# Side-chain edits in a minibinder against a DUF4810 domain-containing protein

Target, a DUF4810 domain-containing protein from uncultured Duncaniella sp.: MKHLTTKIVAVSCLVFLTASCMPTTKTLYSWGDYEKASYEYTKDPSDKNTQKLHKCFDQMESKQKGTRKTVPPGICAEKAYLLVKQGKTDEALAMLDKEIKLYPESKPFIEKIKKQITQ

Starting binder, 84 residues: GLEEAIAYLKKLVEELKEEAKKNGSYFGDINVEELEEAMEKDPELAKDFAQMVKESEAPLDAFKNHGRLFINFVKDEEEKKKKQ

Folding the sequences together gives this model.
Amino acid sequence: MKHLTTKIVAVSCLVFLTASCMPTTKTLYSWGDYEKASYEYTKDPSDKNTQKLHKCFDQMESKQKGTRKTVPPGICAEKAYLLVKQGKTDEALAMLDKEIKLYPESKPFIEKIKKQITQ
Amino acid sequence: GLEEAIAYLKKLVEELKEEAKKNGSYFGDINVEELEEAMEKDPELAKDFAQMVKESEAPLDAFKNHGRLFINFVKDEEEKKKKQ
């Protein structure tokens, strides 16, 4: 009785350990806190919420856990539009170029946004 | 043309609503009336936006993220023209 109980617990621990080593996500992208930070910024575009949103963009750029290993489509473009509102047009243009590089299908749309920003 | 782009993107709004109900975690739903209004105000940008989404490997994610940008961009440009 005690031997069987001990073996069942040990096997359960081993299964748990092997399951923990396996990939558990199938999503293309990881989003972190983006949805919340974006909502809070939209509701209240304070310096604090602006910094939180920028942190989310940076984390999505540098610490992707999704299967694509890169920022989701549209994130670089949203970061760029935030930078335009902050008067950082050169940085915004660089981010828009990054969006096109990552997602070439966006080029016609993004180039029109770039044109309007520079006018 | 524009009518086809509007029909396509309105279909995606419904797909986003269904996905949100299924997952129970949707946030930032796109307003259909604002989307249509923005597309009518800048039809050429709207057609490029719709084509980008259609060509994306992940159309719903592309639409969700770019859709707010598109709507806000058209509104901001209209407001600049009204001040002049």

The site was largely helical. The binder's third helix lay against target Glu105, Phe109 and Lys112, while its fourth ran from target Trp31, past the Pro73–Gly74 loop, to Tyr81 and Ile113. All structures and binding effects here were model predictions, and experiments might show otherwise.

Each design was compared with the template, the best binder up to that point. Edited residues belong to the binder, and the partners they touch belong to the target.

1. The first edits were Glu44→Asn, Asp48→Glu, His66→Phe and Phe73→Leu. Glu44 and Asp48 had engaged Lys112, His66 had hydrogen-bonded to Gly74 and Glu99, and Phe73 had rested on Tyr81, Ile113 and Gln116. For predicted binding, the set was inconsequential. Phe66 spread over Pro73, Ala77 and Phe109, perhaps offsetting the loss of its hydrogen bonds and the Lys112 salt bridge.

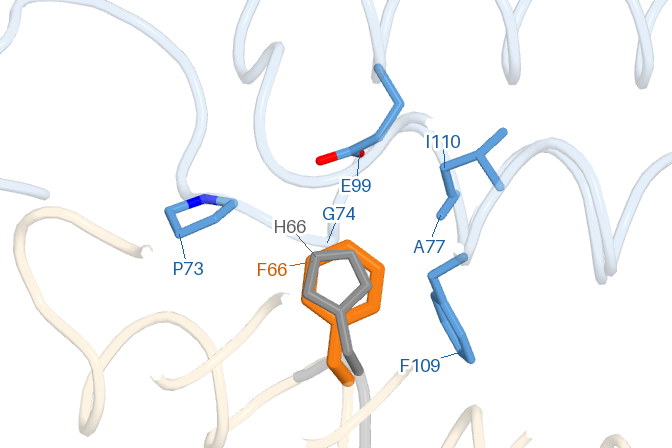
His66→Phe near target Pro73, Glu99 and Phe109, with the old side chain gray, the new one orange and target residues blue. Only one of the repeated predictions is pictured each time, with dashes for its possible hydrogen bonds; a bond that most other predictions lack is treated as absent in the text.

2. Leu45→Arg, Asp48→Phe and Phe49→Tyr altered residues on Phe109, while Glu57→Ile replaced a salt bridge to target Arg68. The modelled complex formed about as readily. All three helix positions still touched Phe109, and binder Glu44 took over the pairing with Lys112, suggesting an accommodating patch.

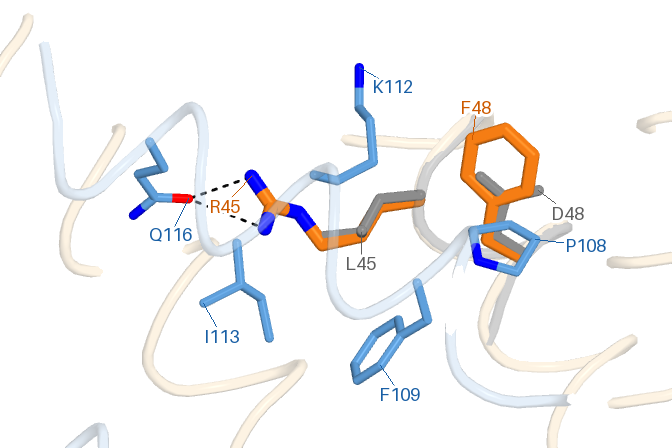
Asp48→Phe and Leu45→Arg near target Phe109, Lys112 and Gln116.

3. Glu44→Gln was combined with Asp61→Asn and Asn65→Lys. Glu44 had bonded to Lys112; the other two had touched Trp31, with Asn65 also bonding to the Pro73 backbone. The model indicated a much weaker interface. Asn61 found no stable partner, Lys65 lacked the backbone bond, and binder Ala62 left Pro73. A loosened hold on this target loop was a plausible cause.

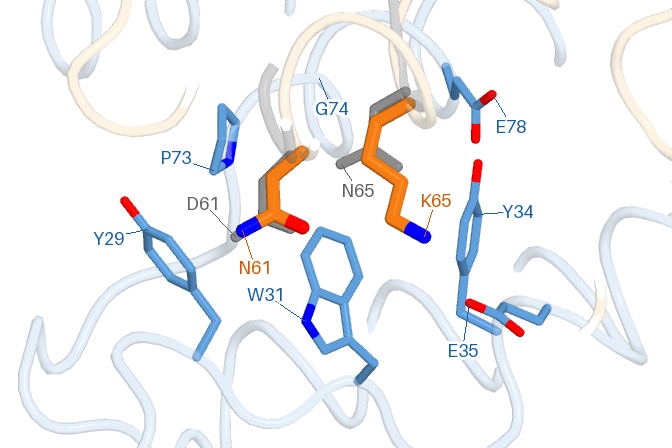
Asn65→Lys and Asp61→Asn near target Trp31, Tyr34 and Pro73.

4. Phe73→Ile alone changed the residue lying on Tyr81, Ile113 and Gln116. The edit boosted predicted affinity, and this design became the template. Ile73 kept Tyr81 and Ile113, and binder Asn72 joined it on Tyr81. The compact, branched side chain may have let the helices settle together better.

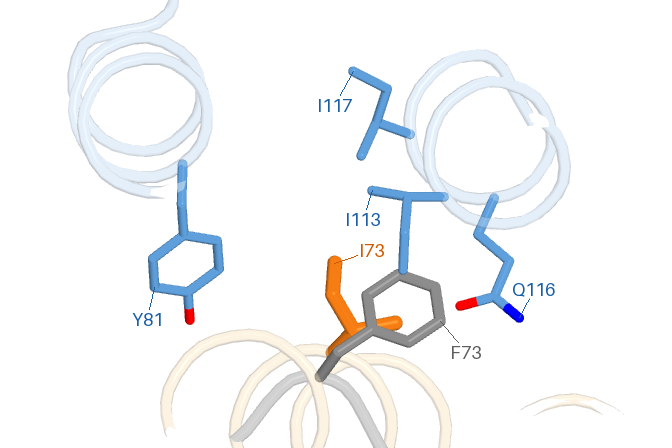
Phe73→Ile near target Tyr81, Ile113 and Gln116.

5. Phe27→Val, Gly28→Ala and Ala58→Leu fell in loops. Phe27 had lain against Tyr34 and Glu35, whereas the other two had only grazed the target. For computed binding, the combination was very harmful. The binder shifted, and Val27 met Phe16 instead. Losing the aromatic ring, or crowding either small position, could have been responsible.

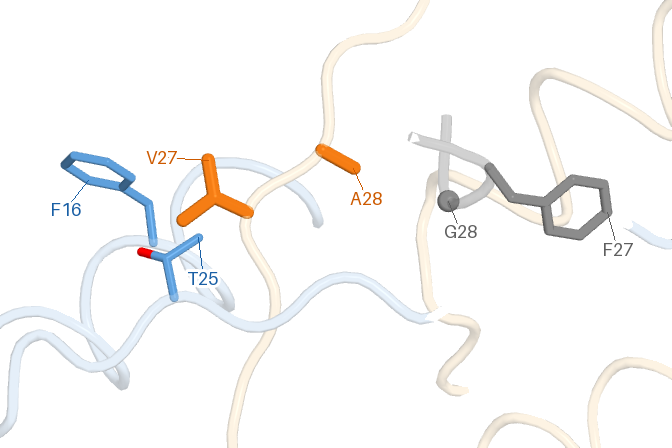
Phe27→Val and Gly28→Ala in superposition, with target Phe16 and Thr25.

6. The edits were Asp48→Tyr, Glu55→Tyr, Leu69→Ile and Asn72→Tyr. Asp48 had paired with Lys112, Glu55 had touched Glu105, and Leu69 and Asn72 had shared Tyr81. The modelled complex formed far less readily. Tyr48 kept only Phe109, Ile69 lost Ala77, and binder His66 lost its bond to Gly74. Added bulk and altered branching may together have unseated the helices.

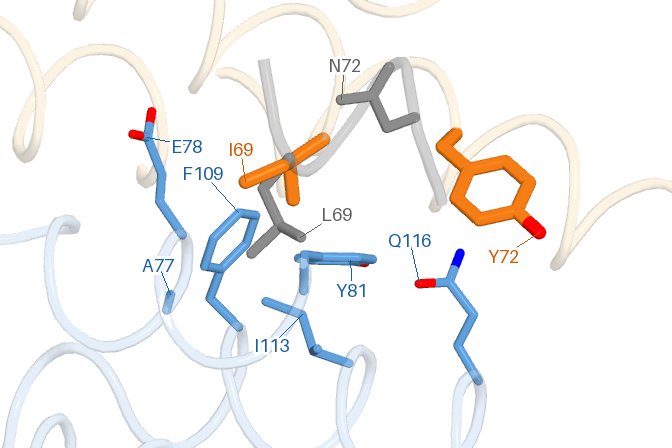
Leu69→Ile and Asn72→Tyr near target Ala77, Tyr81 and Gln116.

7. Tyr26→Leu, His66→Tyr, Arg68→Lys and Asn72→Glu came next. Tyr26 had touched Tyr39, His66 had bonded to Gly74 and Glu99, binder Arg68 had brushed Ser38, and Asn72 had touched Tyr81. According to the model, the interface remained about as strong. Tyr66 preserved both hydrogen bonds, Lys68 bonded to Ser38, and Glu72 paired with Lys85. These added contacts brought no evident net gain.

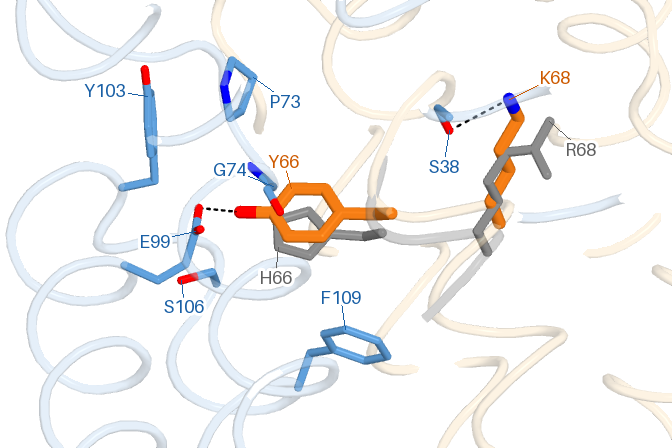
His66→Tyr and Arg68→Lys near target Ser38, Gly74 and Glu99.

8. Gly28→Pro accompanied Leu45→Gln, Leu69→Val and Phe70→Glu. Gly28 had scarcely reached Glu35, but Leu45 and Phe70 had covered Phe109, and Leu69 had met Ala77 and Tyr81. The edits severely compromised predicted affinity. No reliable binding arrangement emerged. Stripping hydrophobic cover from Phe109 was one likely reason, although proline could also have distorted the loop.

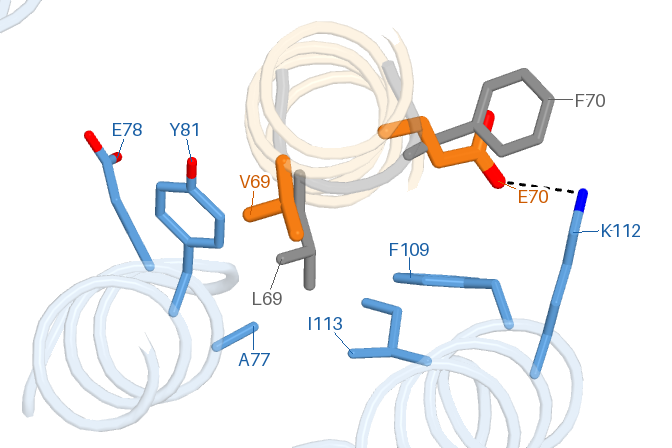
Leu69→Val and Phe70→Glu near target Ala77, Tyr81 and Phe109.

9. Asp61→Ile and Lys64→Arg were joined by Arg68→Lys and Asn72→Glu. Asp61 had touched Trp31 and Asn72 had touched Tyr81, while the other two had contributed little contact. For predicted binding, the set was beneficial, and it became the template. Ile61 nestled among Tyr29, Trp31 and Pro73, Lys68 bonded to Tyr34 and Ser38, and Glu72 paired with Lys85. Since the last two edits had appeared in design 7 without net benefit, a hydrophobic side chain among these rings was the likeliest explanation, though it was not isolated.

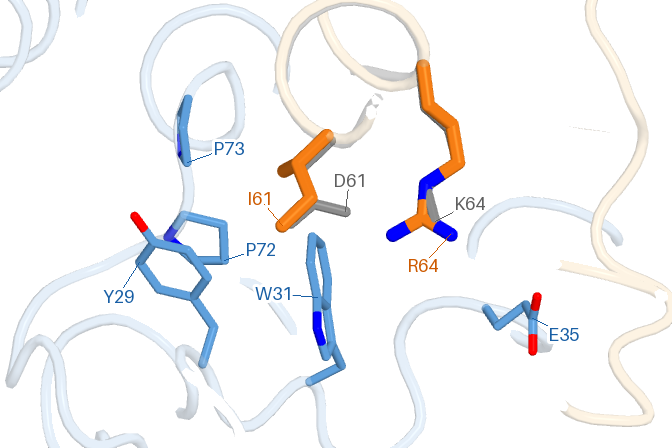
Asp61→Ile and Lys64→Arg near target Tyr29, Trp31 and Pro73.

10. Lys80→Arg changed a residue that had only skimmed Gln119. The modelled complex formed about as readily. Arg80 had no lasting partner, consistent with a peripheral position where either basic residue served.

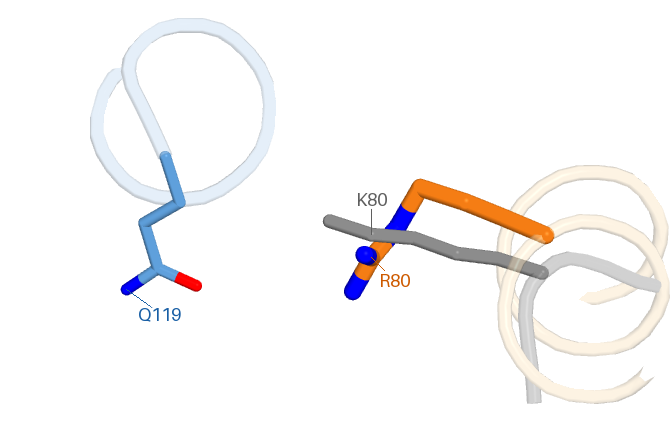
Lys80→Arg near target Gln119.

11. Phe49→Leu, Met52→Leu and Glu77→Arg were made together. The first two residues had lain on Phe109, Met52 also on Glu105 and Ser106, and Glu77 had bonded to Gln116. The model indicated a stronger interface, and the design became the template. The new residues kept essentially the same partners, so their contacts did not explain the gain. Elsewhere, binder Phe27 and Arg64 gained contacts with Tyr34. The leucines may simply have fitted Phe109 more snugly.

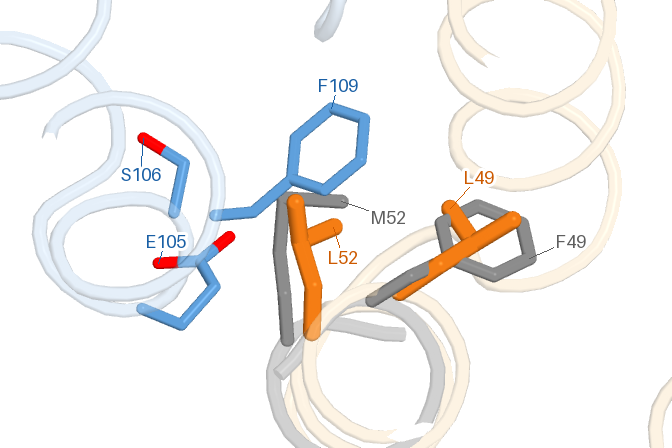
Met52→Leu and Phe49→Leu near target Glu105, Ser106 and Phe109.

12. Lys68→Pro replaced a residue that was by then hydrogen-bonded to Thr42. The edit spared predicted affinity. Pro68 made no persistent contact, and the bonds from binder Arg64 to Tyr34 and His66 to Glu99 disappeared. These bonds therefore seemed dispensable, although tolerance of proline within a helix was surprising.

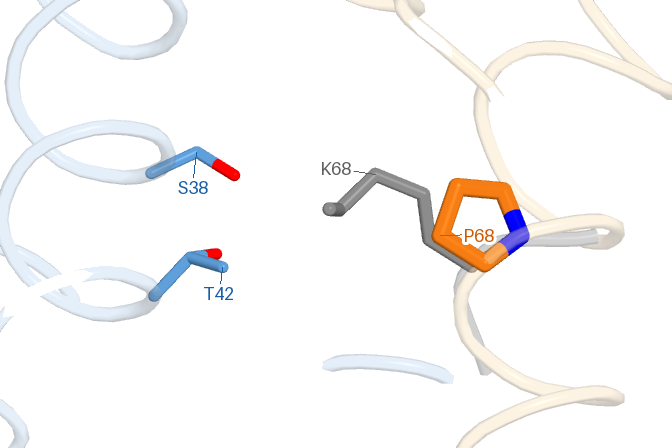
Lys68→Pro near target Ser38 and Thr42.

13. Leu45→Trp, Glu55→Asn and Glu57→Ala changed residues touching, respectively, Phe109 and Lys112, Glu105, and target Arg68. For computed binding, they made little difference. Trp45 extended to Ile113, while Ala57 gave up the salt bridge. As in design 2, that bridge appeared optional, though a gain could have masked its loss.

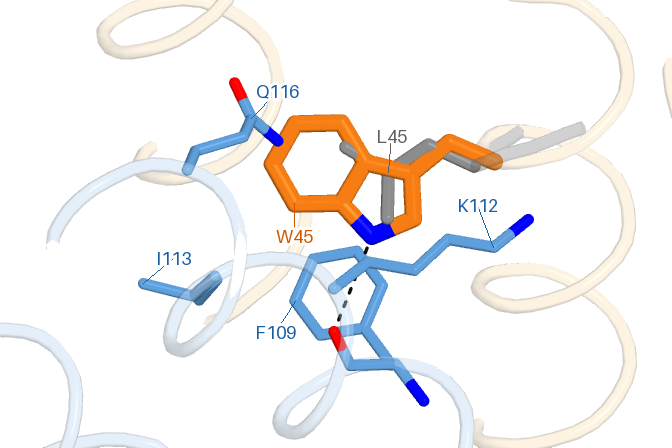
Leu45→Trp near target Phe109, Lys112 and Ile113.

14. Glu55→Leu, Lys68→Glu and Leu69→Phe were combined. Glu55 had touched Glu105, Lys68 had bonded to Thr42, and Leu69 had sat among Ala77, Tyr81 and Ile113. The modelled complex formed much less readily. Phe69 reached further, to Leu96 and Phe109, but the binder shifted and its Phe27 left Trp31 and Tyr34. Design 12 had tolerated losing the Thr42 bond, so excess bulk at 69 or the reversed charge at 68 was more suspect.

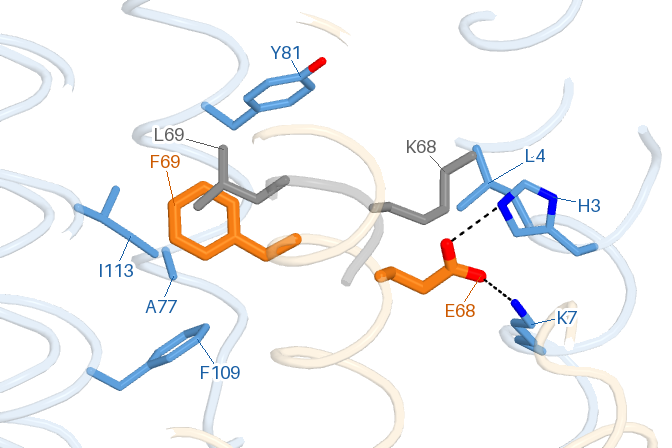
Leu69→Phe and Lys68→Glu near target Ala77, Tyr81 and Ile113.

15. The edits were Phe27→Met, Leu45→Phe, Arg64→Phe and Arg77→Glu. Phe27 and Arg64 had shared Tyr34, Leu45 had covered Phe109, and Arg77 had bonded to Gln116. The model indicated a drastically weakened interface. It could not place the binder with confidence. Because tryptophan at 45 and glutamate at 77 had been tolerated, the two changes around Tyr34 seemed the likelier cause.

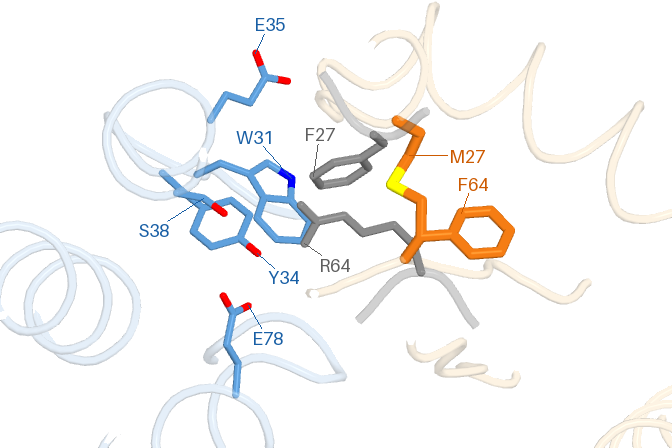
Arg64→Phe and Phe27→Met near target Trp31, Tyr34 and Ser38.

16. Leu49→Ala, Glu72→Ser and Ile73→Pro altered Leu49 on Phe109, Glu72 on Tyr41, Tyr81 and Lys85, and Ile73 on Tyr81 and Ile113. The edits greatly compromised predicted affinity. No dependable complex was obtained. Smaller side chains probably left both hydrophobic patches underfilled, and proline may have disturbed the helix at this more engaged position.

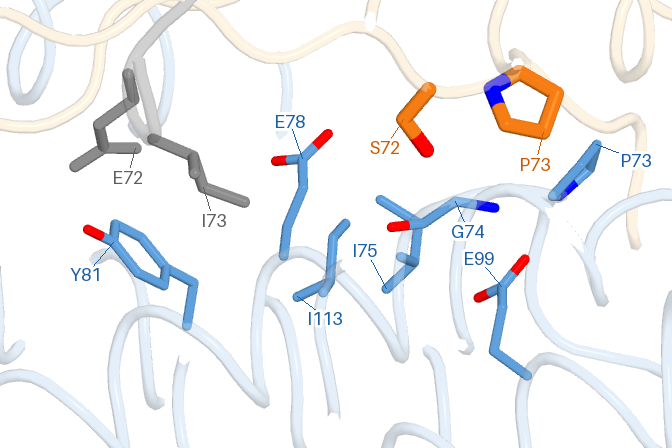
Glu72→Ser and Ile73→Pro in superposition, with target Glu78, Tyr81 and Ile113.

17. Ser25→Thr, Phe27→Met, Glu57→Lys and Arg77→Glu were made together. Ser25 had bonded to Glu35, Phe27 had lain on Trp31, Tyr34 and Glu35, Glu57 had paired with target Arg68, and Arg77 had bonded to Gln116. For predicted binding, the set was strongly harmful. The binder shifted, and all four positions largely lost contact. Removal of the Phe27 ring was again a suspect, as was repulsion between Lys57 and target Arg68.

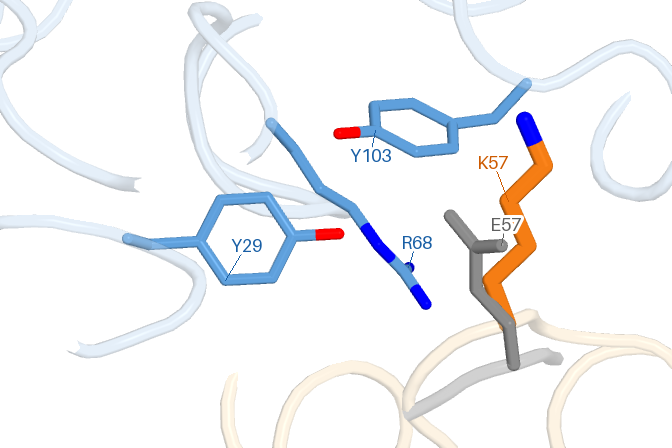
Glu57→Lys near target Tyr29, Arg68 and Tyr103.

Design 11 was the best overall. It carried the edits of designs 4, 9 and 11, and its confidently modelled interface was predicted to be far better than the starting one.

Final binder: GLEEAIAYLKKLVEELKEEAKKNGSYFGDINVEELEEAMEKDPELAKDLAQLVKESEAPLIAFRNHGKLFIEIVKDREEKKKKQ

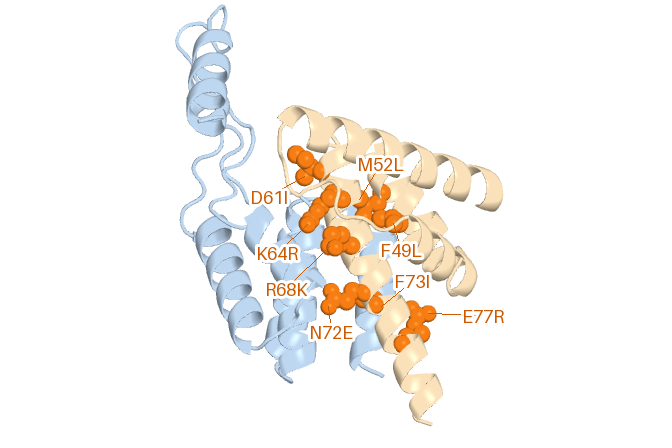
The final complex, with the target pale blue, the binder pale orange and side chains differing from the start as orange spheres.

The predictions favored well-fitted hydrophobic side chains on three target patches. Binder Leu45, Leu49, Leu52 and Phe70 covered Phe109; Leu69 and Ile73 met Tyr81 and Ile113; and Ile61 and Phe27 engaged the rings around Trp31. Only isoleucine at 73 was shown to help on its own. Among the polar binder residues, Asn65 held the Pro73 backbone, Arg64 reached Tyr34 and Ser38, and the acids at 72 and 76 complemented Lys85. Binder positions 45, 48, 57, 66, 68 and 80 allowed some variety.

The predictions argued against replacing binder Phe27, Gly28, Asn65 or Leu69, and against charge at 70, a very small residue at 49 or proline at 73, although each warning came from grouped edits. Fit to the target's aromatic surfaces appeared to matter more than added bulk or additional polar bonds.